Biochemist: The target is a DUF427 domain-containing protein from leotiomyceta, with this sequence: MPHVTATFNGKVIAEAEKWEYVEGNIYFPPDSVDQSVLSKSRLTTSCPWKGMASYYNINVDGKEAQDAAWYYPEPLTDKAAPIKDHVAFCR
The starting binder, a nanobody, reads: QVQLVESGGGLVQAGGSLRLSCAASGRTDSIKHMGWFRQAPGKEREFVAAIYRIGGSTYYADSVKGRFTISRDNAKNTVYLQMNSLKPEDTAVYYCAALDYYILITGPEYFDYWGQGTQVTVSS
Structures and outcomes here are all computed by a structural model: likely, but never tested at the bench. Residues are numbered straight along each chain as shown. First, Tyr110→Asp. Tyr110 sits late in CDR3, the binder's longest binding loop; its side chain hydrogen-bonds to the backbone of the target's Ile26 and packs against Ile26 and Arg91. Is the edit likely to hurt the interaction with the target?

Structural biologist: Yes, the prediction is that it hurts badly. The model finds no reliable placement for this mutant, so there are no new contacts to read. Probably the small, charged Asp cannot replace the broad aromatic ring over Ile26. The starting design remains the best design so far.

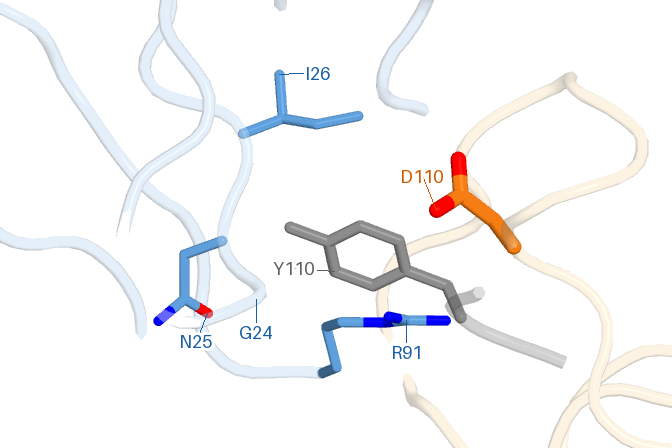
Close-up of Tyr110→Asp, with the old side chain in gray, the new one in orange and the target's Gly24, Asn25, Ile26 and Arg91 in blue. These views use one predicted model apiece and draw its polar contacts as dashes; the text goes by what most predictions agree on, which may be fewer bonds.

Biochemist: Same position, same starting point: Tyr110→Gln, which is polar but uncharged. The tyrosine's contacts are again the Ile26 backbone, Ile26 itself and Arg91. Keep, cut, or indifferent?

Structural biologist: Cut; binding is predicted to worsen, though less drastically than with Asp. Gln110 still packs on the target's Ile26, and its side chain now hydrogen-bonds to the backbone of Gly24, while its own backbone bonds to Arg91. Nearby, the binder's Ile105 reaches the target's Phe28 and Asp112 forms a salt bridge with Arg91. Those gains apparently don't repay the lost aromatic ring. The best design so far is unchanged.

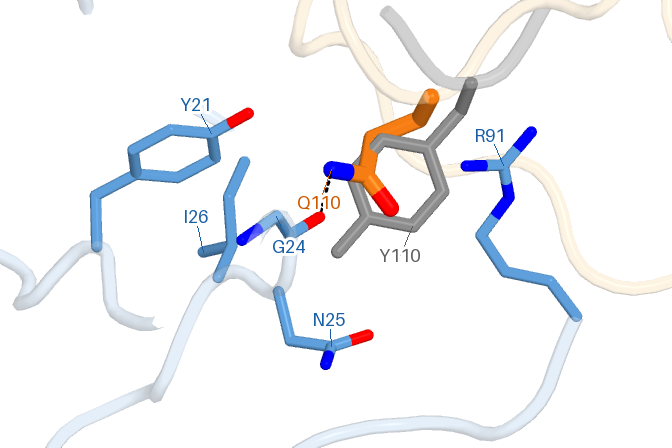
Close-up of Tyr110→Gln, with the target's Tyr21, Gly24, Asn25, Ile26 and Arg91.

Biochemist: Now a greasy replacement there, Tyr110→Leu. It could still cover Ile26, but it has no polar group to replace the tyrosine's hydrogen bond to the Ile26 backbone. For binding to the target, is that an upgrade or a downgrade?

Structural biologist: A downgrade, and a large one by prediction. Leu110 does pack on the target's Ile26, and its backbone bonds to Arg91. Elsewhere the binder's Ile103 touches Phe89, Ile105 touches Phe28, and Asp112 pairs with Arg91. Grease alone seems insufficient; the likely shortfall is the tyrosine's combination of ring and hydroxyl. The edit is dropped.

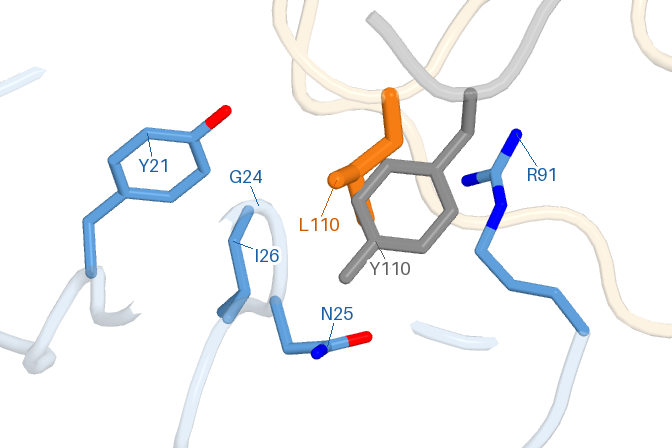
Close-up of Tyr110→Leu, with the target's Tyr21, Gly24, Asn25, Ile26 and Arg91.

Biochemist: Next, a double: Tyr102→Pro + Tyr110→Glu. Tyr102, also in CDR3, packs on the target's Phe8 and Ala65; Tyr110 has the contacts we've covered. Does the pair give the target a stronger partner than the best design so far?

Structural biologist: No, a much weaker one, as predicted. The model can't place this mutant dependably, so its contacts are unknown. Two aromatic side chains vanish together, which may be the trouble, but the result can't be divided between the edits. The starting design still leads.

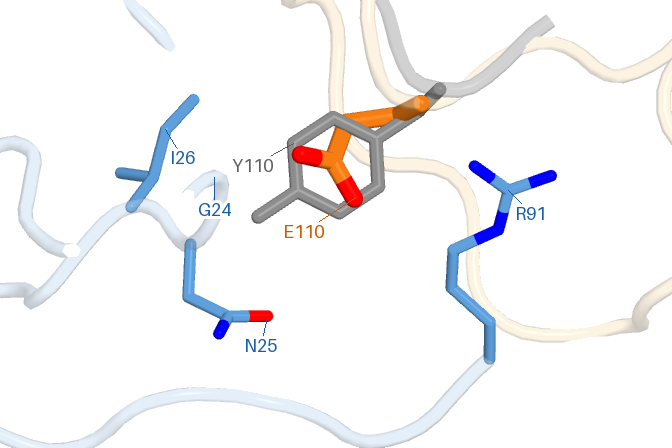
Close-up of Tyr110→Glu from the double mutant, with the target's Gly24, Asn25, Ile26 and Arg91.

Biochemist: Another double: Tyr59→Leu + Thr106→Ile. Tyr59 is in CDR2, a shorter binding loop, and packs on the target's Thr7. Thr106, in CDR3, pairs backbone to backbone with the target's Thr5, and its side chain also hydrogen-bonds to the Thr5 backbone. Affinity-enhancing, affinity-reducing, or affinity-neutral?

Structural biologist: Affinity-reducing, strongly so in the prediction. Again there is no trustworthy arrangement to inspect. Isoleucine cannot make threonine's side-chain hydrogen bond, a plausible cost, but Tyr59 changes at the same time, so neither edit can be blamed alone. Nothing is carried forward.

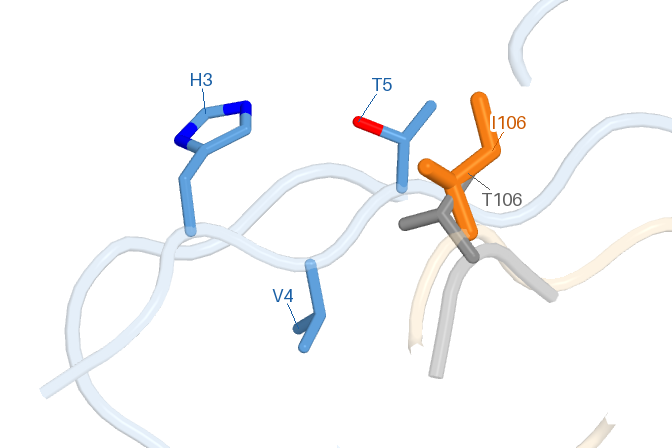
Close-up of Thr106→Ile from the double mutant, with the target's His3, Val4 and Thr5.

Biochemist: Tyr101→Glu, then. Tyr101 is in CDR3 and packs on the target's Cys90 and Arg91, at the very end of the target chain. Glu would bring a negative charge close to that arginine. Is it likely to hurt the interaction?

Structural biologist: Yes, severely, according to the model, which reaches no firm pose for the mutant. Opposite charges might have been expected to attract, so the tyrosine's aromatic surface probably matters more here than a charge. The best design so far keeps Tyr101.

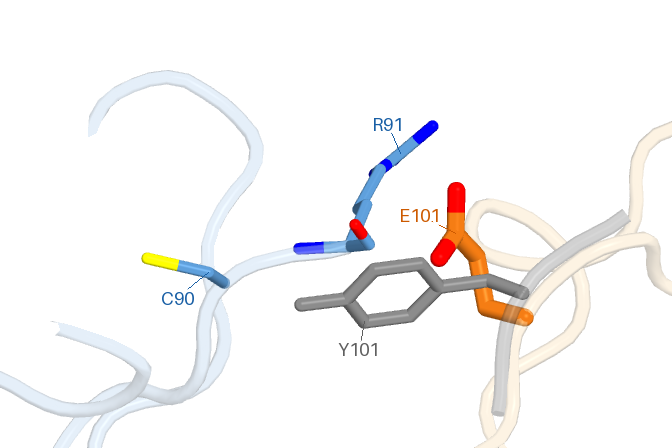
Close-up of Tyr101→Glu, with the target's Cys90 and Arg91.

Biochemist: Leu104→Tyr is next. Leu104 lies mid-CDR3, and its listed contact is a backbone-to-backbone hydrogen bond with the target's Thr7. Keep, cut, or indifferent?

Structural biologist: Cut; predicted binding worsens greatly, and the mutant has no dependable pose. The known contact doesn't explain this, since a tyrosine also has a backbone that could pair with Thr7. The larger side chain may simply not be tolerated, but that is a guess. Leu104 stays.

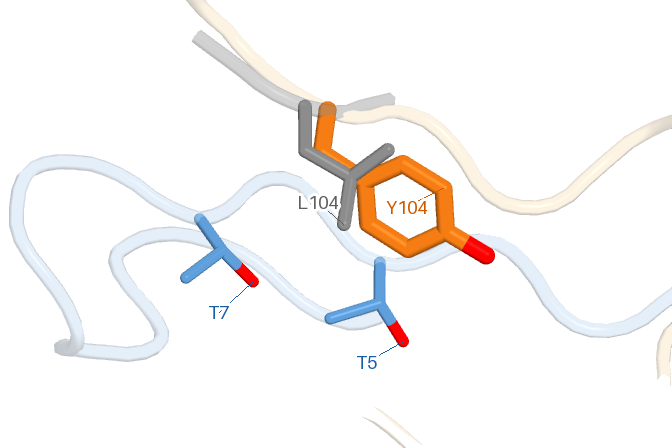
Close-up of Leu104→Tyr, with the target's Thr5 and Thr7.

Biochemist: A subtler one: Ile105→Val, which trims a single carbon from a CDR3 side chain. Ile105 packs on the target's Ala6 and Phe89. Upgrade or downgrade?

Structural biologist: An upgrade, and a large one by prediction. Val105 keeps Ala6 and Phe89 and also packs on the target's Phe28. A slightly smaller hydrophobic side chain seems to suit this greasy patch. The mutant becomes the best design so far, and Val105 is carried forward.

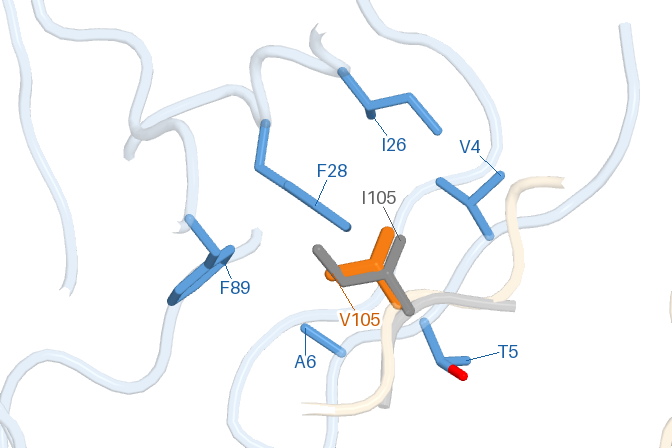
Close-up of Ile105→Val, with the target's Val4, Thr5, Ala6, Ile26, Phe28 and Phe89.

Biochemist: Building on that, Tyr102→Glu. Tyr102 still packs on the target's Phe8 and Ala65. Would a glutamate there give the target a stronger partner than the best design so far?

Structural biologist: Yes, a stronger partner, the model predicts. Glu102 still rests against Phe8, gives up Ala65, and forms a salt bridge with the target's Lys63. The binder's Tyr52, in CDR2, also gains a hydrogen bond to Lys63. An acid beside a lysine is sensible charge pairing and probably contributes. Glu102 joins Val105 in the best design so far.

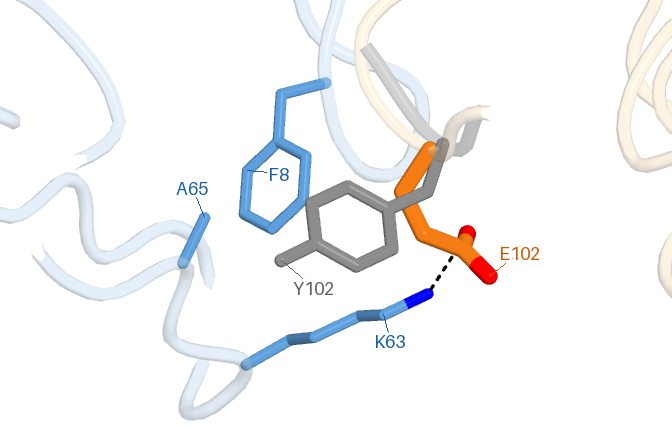
Close-up of Tyr102→Glu, with the target's Phe8, Lys63 and Ala65.

Biochemist: With those two edits in place, let's revisit Tyr110→Gln. Tyr110 still hydrogen-bonds to the Ile26 backbone and packs on the target's Ile26 and Arg91. Affinity-enhancing, affinity-reducing, or affinity-neutral in this background?

Structural biologist: Affinity-reducing, with a large predicted loss this time. Gln110 again bonds to the backbone of Gly24, packs on Ile26 and uses its own backbone to reach Arg91. But the binder's Tyr101 lets go of Cys90, and Val105 swaps Phe89 for Ile26. Losing the aromatic ring again looks costly, now with neighboring contacts disturbed. The edit is not kept.

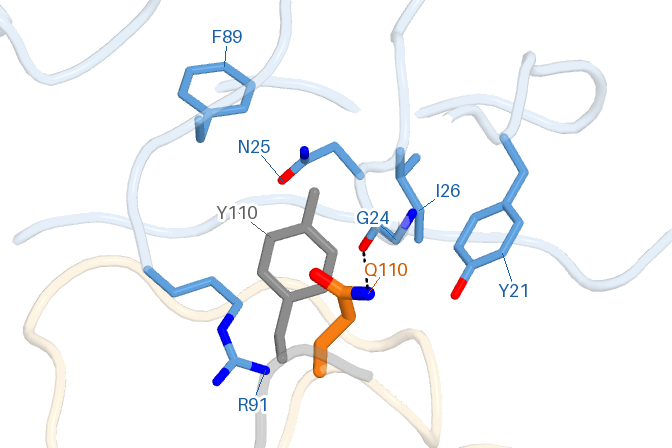
Close-up of Tyr110→Gln in the newer background, with the target's Tyr21, Gly24, Asn25, Ile26, Phe89 and Arg91.

Biochemist: Now a pair, Tyr52→Trp + Gly107→Val. Tyr52 in CDR2 hydrogen-bonds to the target's Lys63. Gly107 in CDR3 makes only marginal contact with Ile26. Is the pair likely to hurt the interaction?

Structural biologist: No, it should help, by the model's estimate. Trp52 leaves Lys63 and packs on the target's Asn9 and Gly10, while Val107 packs on Val4 and Ile26. The binder's Thr106 also packs on Thr5 and Tyr110 reaches Asn25, though Val105 loses Phe89. Extra nonpolar surface is a reasonable explanation, but the edits came together, so their shares are unknown. Both are carried forward.

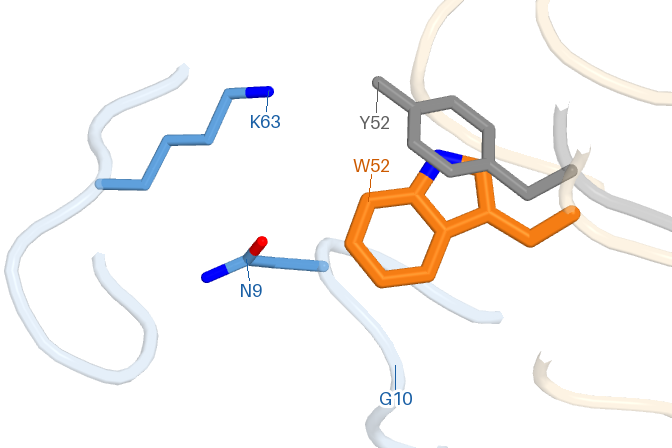
Close-up of Tyr52→Trp from the double mutant, with the target's Asn9, Gly10 and Lys63.

Biochemist: On to Ile103→Leu, in CDR3. Ile103 packs on the target's Phe8 and Phe89, and leucine is the same size with a different branching. Keep, cut, or indifferent?

Structural biologist: Cut; binding is predicted to worsen. Leu103 holds Phe89 but loses Phe8, and Tyr110 no longer packs on Ile26. The binder's Glu109 does gain a hydrogen bond to the target's Tyr21, but its Asp62 now sits near the target's Glu17, like charge by like charge. The lost hydrophobic contacts are the likeliest reason. Ile103 remains.

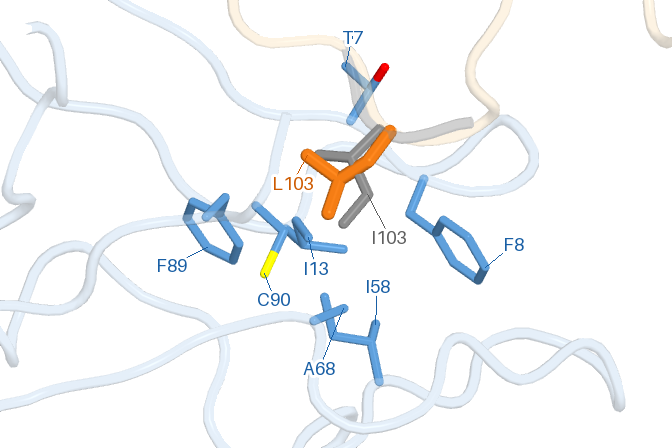
Close-up of Ile103→Leu, with the target's Thr7, Phe8, Ile13, Ile58, Ala68, Phe89 and Cys90.

Biochemist: Tyr110→Asp once more, in the current background. Tyr110 now packs on the target's Asn25, Ile26 and Arg91 and keeps its hydrogen bond to the Ile26 backbone. Upgrade or downgrade?

Structural biologist: A downgrade, the model predicts, though not as steep as in the starting design. This time there are contacts to see: Asp110 keeps only a backbone hydrogen bond to Arg91. The binder's Asp112 forms a salt bridge with Arg91 and Tyr101 bonds to the Cys90 backbone, but Glu109 loses its backbone bond to Arg91. Asp probably offers too little surface for Ile26. The best design so far stands.

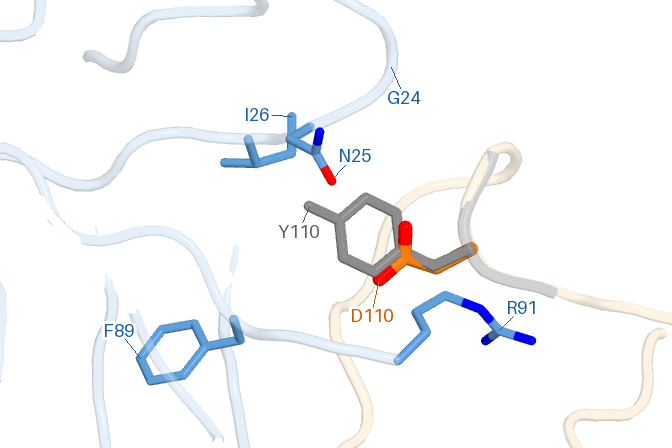
Close-up of Tyr110→Asp in the current background, with the target's Gly24, Asn25, Ile26, Phe89 and Arg91.

Biochemist: A double again: Ile103→Tyr + Tyr110→Arg. Ile103 touches the target's Phe8 and Phe89; Tyr110 covers Asn25, Ile26 and Arg91 and bonds to the Ile26 backbone. A stronger partner than the best design so far?

Structural biologist: No, a far weaker one in the prediction, with no pose worth interpreting. Placing an arginine near the target's Arg91 invites charge repulsion, a possible factor, but Ile103 changed too and the effects can't be separated. Both edits are dropped.

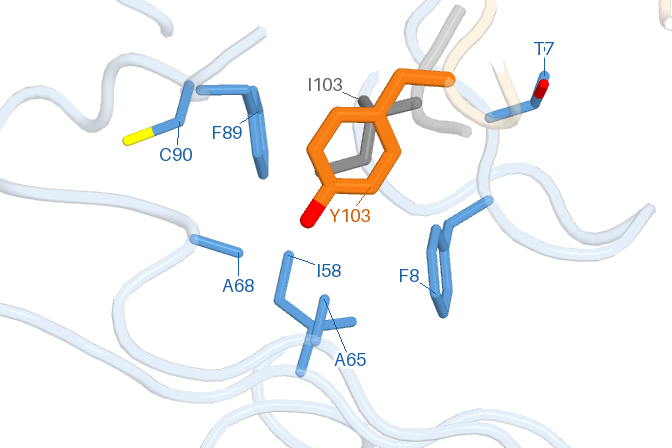
Close-up of Ile103→Tyr from the double mutant, with the target's Thr7, Phe8, Ile58, Ala65, Ala68, Phe89 and Cys90.

Biochemist: Val105→Tyr, at the position that was isoleucine originally. Val105 currently packs on the target's Ala6 and Phe28. Affinity-enhancing, affinity-reducing, or affinity-neutral?

Structural biologist: Affinity-reducing, by a wide predicted margin, and the model cannot settle the complex. Tyrosine is much bulkier than valine, so size is the natural suspect. Val105 stays.

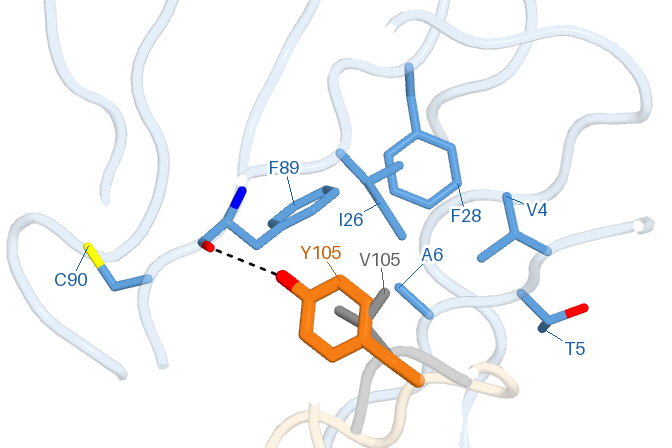
Close-up of Val105→Tyr, with the target's Val4, Thr5, Ala6, Ile26, Phe28, Phe89 and Cys90.

Biochemist: And Ile103→Phe? The isoleucine packs on the target's Phe8 and Phe89, and this edit would put an aromatic ring there. Is it likely to hurt the interaction?

Structural biologist: Yes, heavily, by prediction, and the contacts don't explain why. Phe103 packs on Phe8, Ile13, Ile58, Ala65, Ala68 and Phe89, and Tyr101 gains a hydrogen bond to the Cys90 backbone. On paper that is more contact, not less. Perhaps the bulkier ring carries a cost that a contact list doesn't show. The edit is not carried forward.

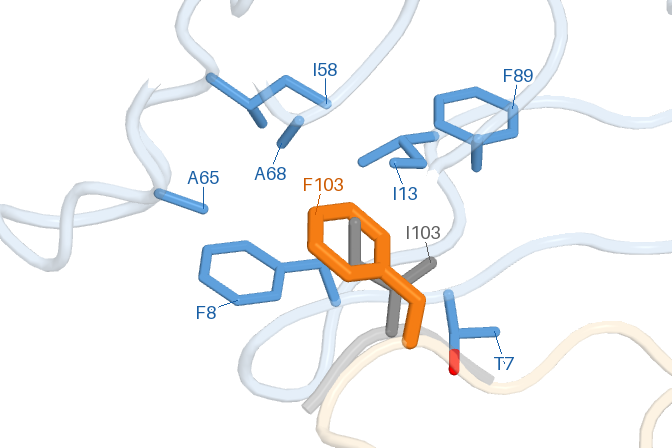
Close-up of Ile103→Phe, with the target's Thr7, Phe8, Ile13, Ile58, Ala65, Ala68 and Phe89.

Biochemist: So which design finishes on top?

Structural biologist: The one carrying Ile105→Val, Tyr102→Glu, Tyr52→Trp and Gly107→Val, predicted to bind far better than the start: QVQLVESGGGLVQAGGSLRLSCAASGRTDSIKHMGWFRQAPGKEREFVAAIWRIGGSTYYADSVKGRFTISRDNAKNTVYLQMNSLKPEDTAVYYCAALDYEILVTVPEYFDYWGQGTQVTVSS

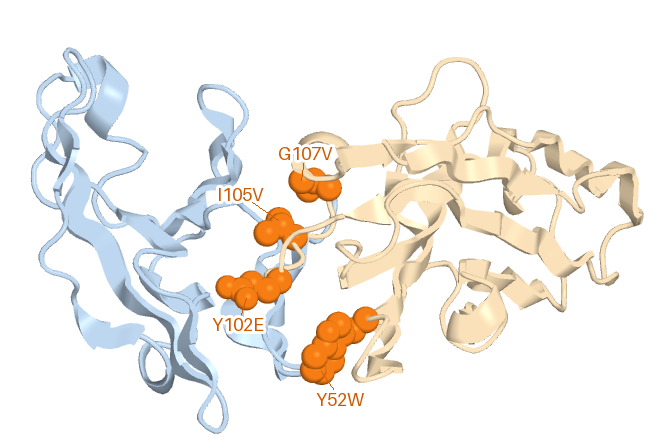
The whole final complex, with the target in pale blue, the binder in pale orange and the side chains that differ from the start as orange spheres.

Biochemist: What does this target want from a binder, then?

Structural biologist: The predictions favor a CDR3 that carries most of the interface, with CDR2 in support. Position 110 wants tyrosine, for both its ring and its hydrogen bond to the Ile26 backbone: Asp, Gln and Leu all lose there, and Glu and Arg fail in doubles. Position 101 also favors tyrosine against Cys90 and Arg91; Glu is poorly predicted despite the nearby arginine.

Biochemist: And the greasy middle of the loop?

Structural biologist: It favors compact hydrophobic residues of particular shapes. Position 105 prefers valine to isoleucine and rejects tyrosine. Position 103 favors isoleucine over leucine or phenylalanine, and tyrosine fails there in a double. Leu104 is best left alone, since tyrosine fares badly. More contacts don't guarantee a better prediction, as Phe103 shows.

Biochemist: Where does polarity or charge help?

Structural biologist: At position 102, glutamate beats tyrosine, plausibly through Lys63, although the final model retains only its packing on Phe8. Trp52 and Val107 are favored as a pair, with their separate merits unresolved. Keeping Tyr59 and Thr106 is the cautious choice, because they were changed only together, with a poor predicted result. Above all, avoid removing the aromatic rings over Ile26 and Arg91, or forcing bulk into the spaces held by Ile103 and Val105.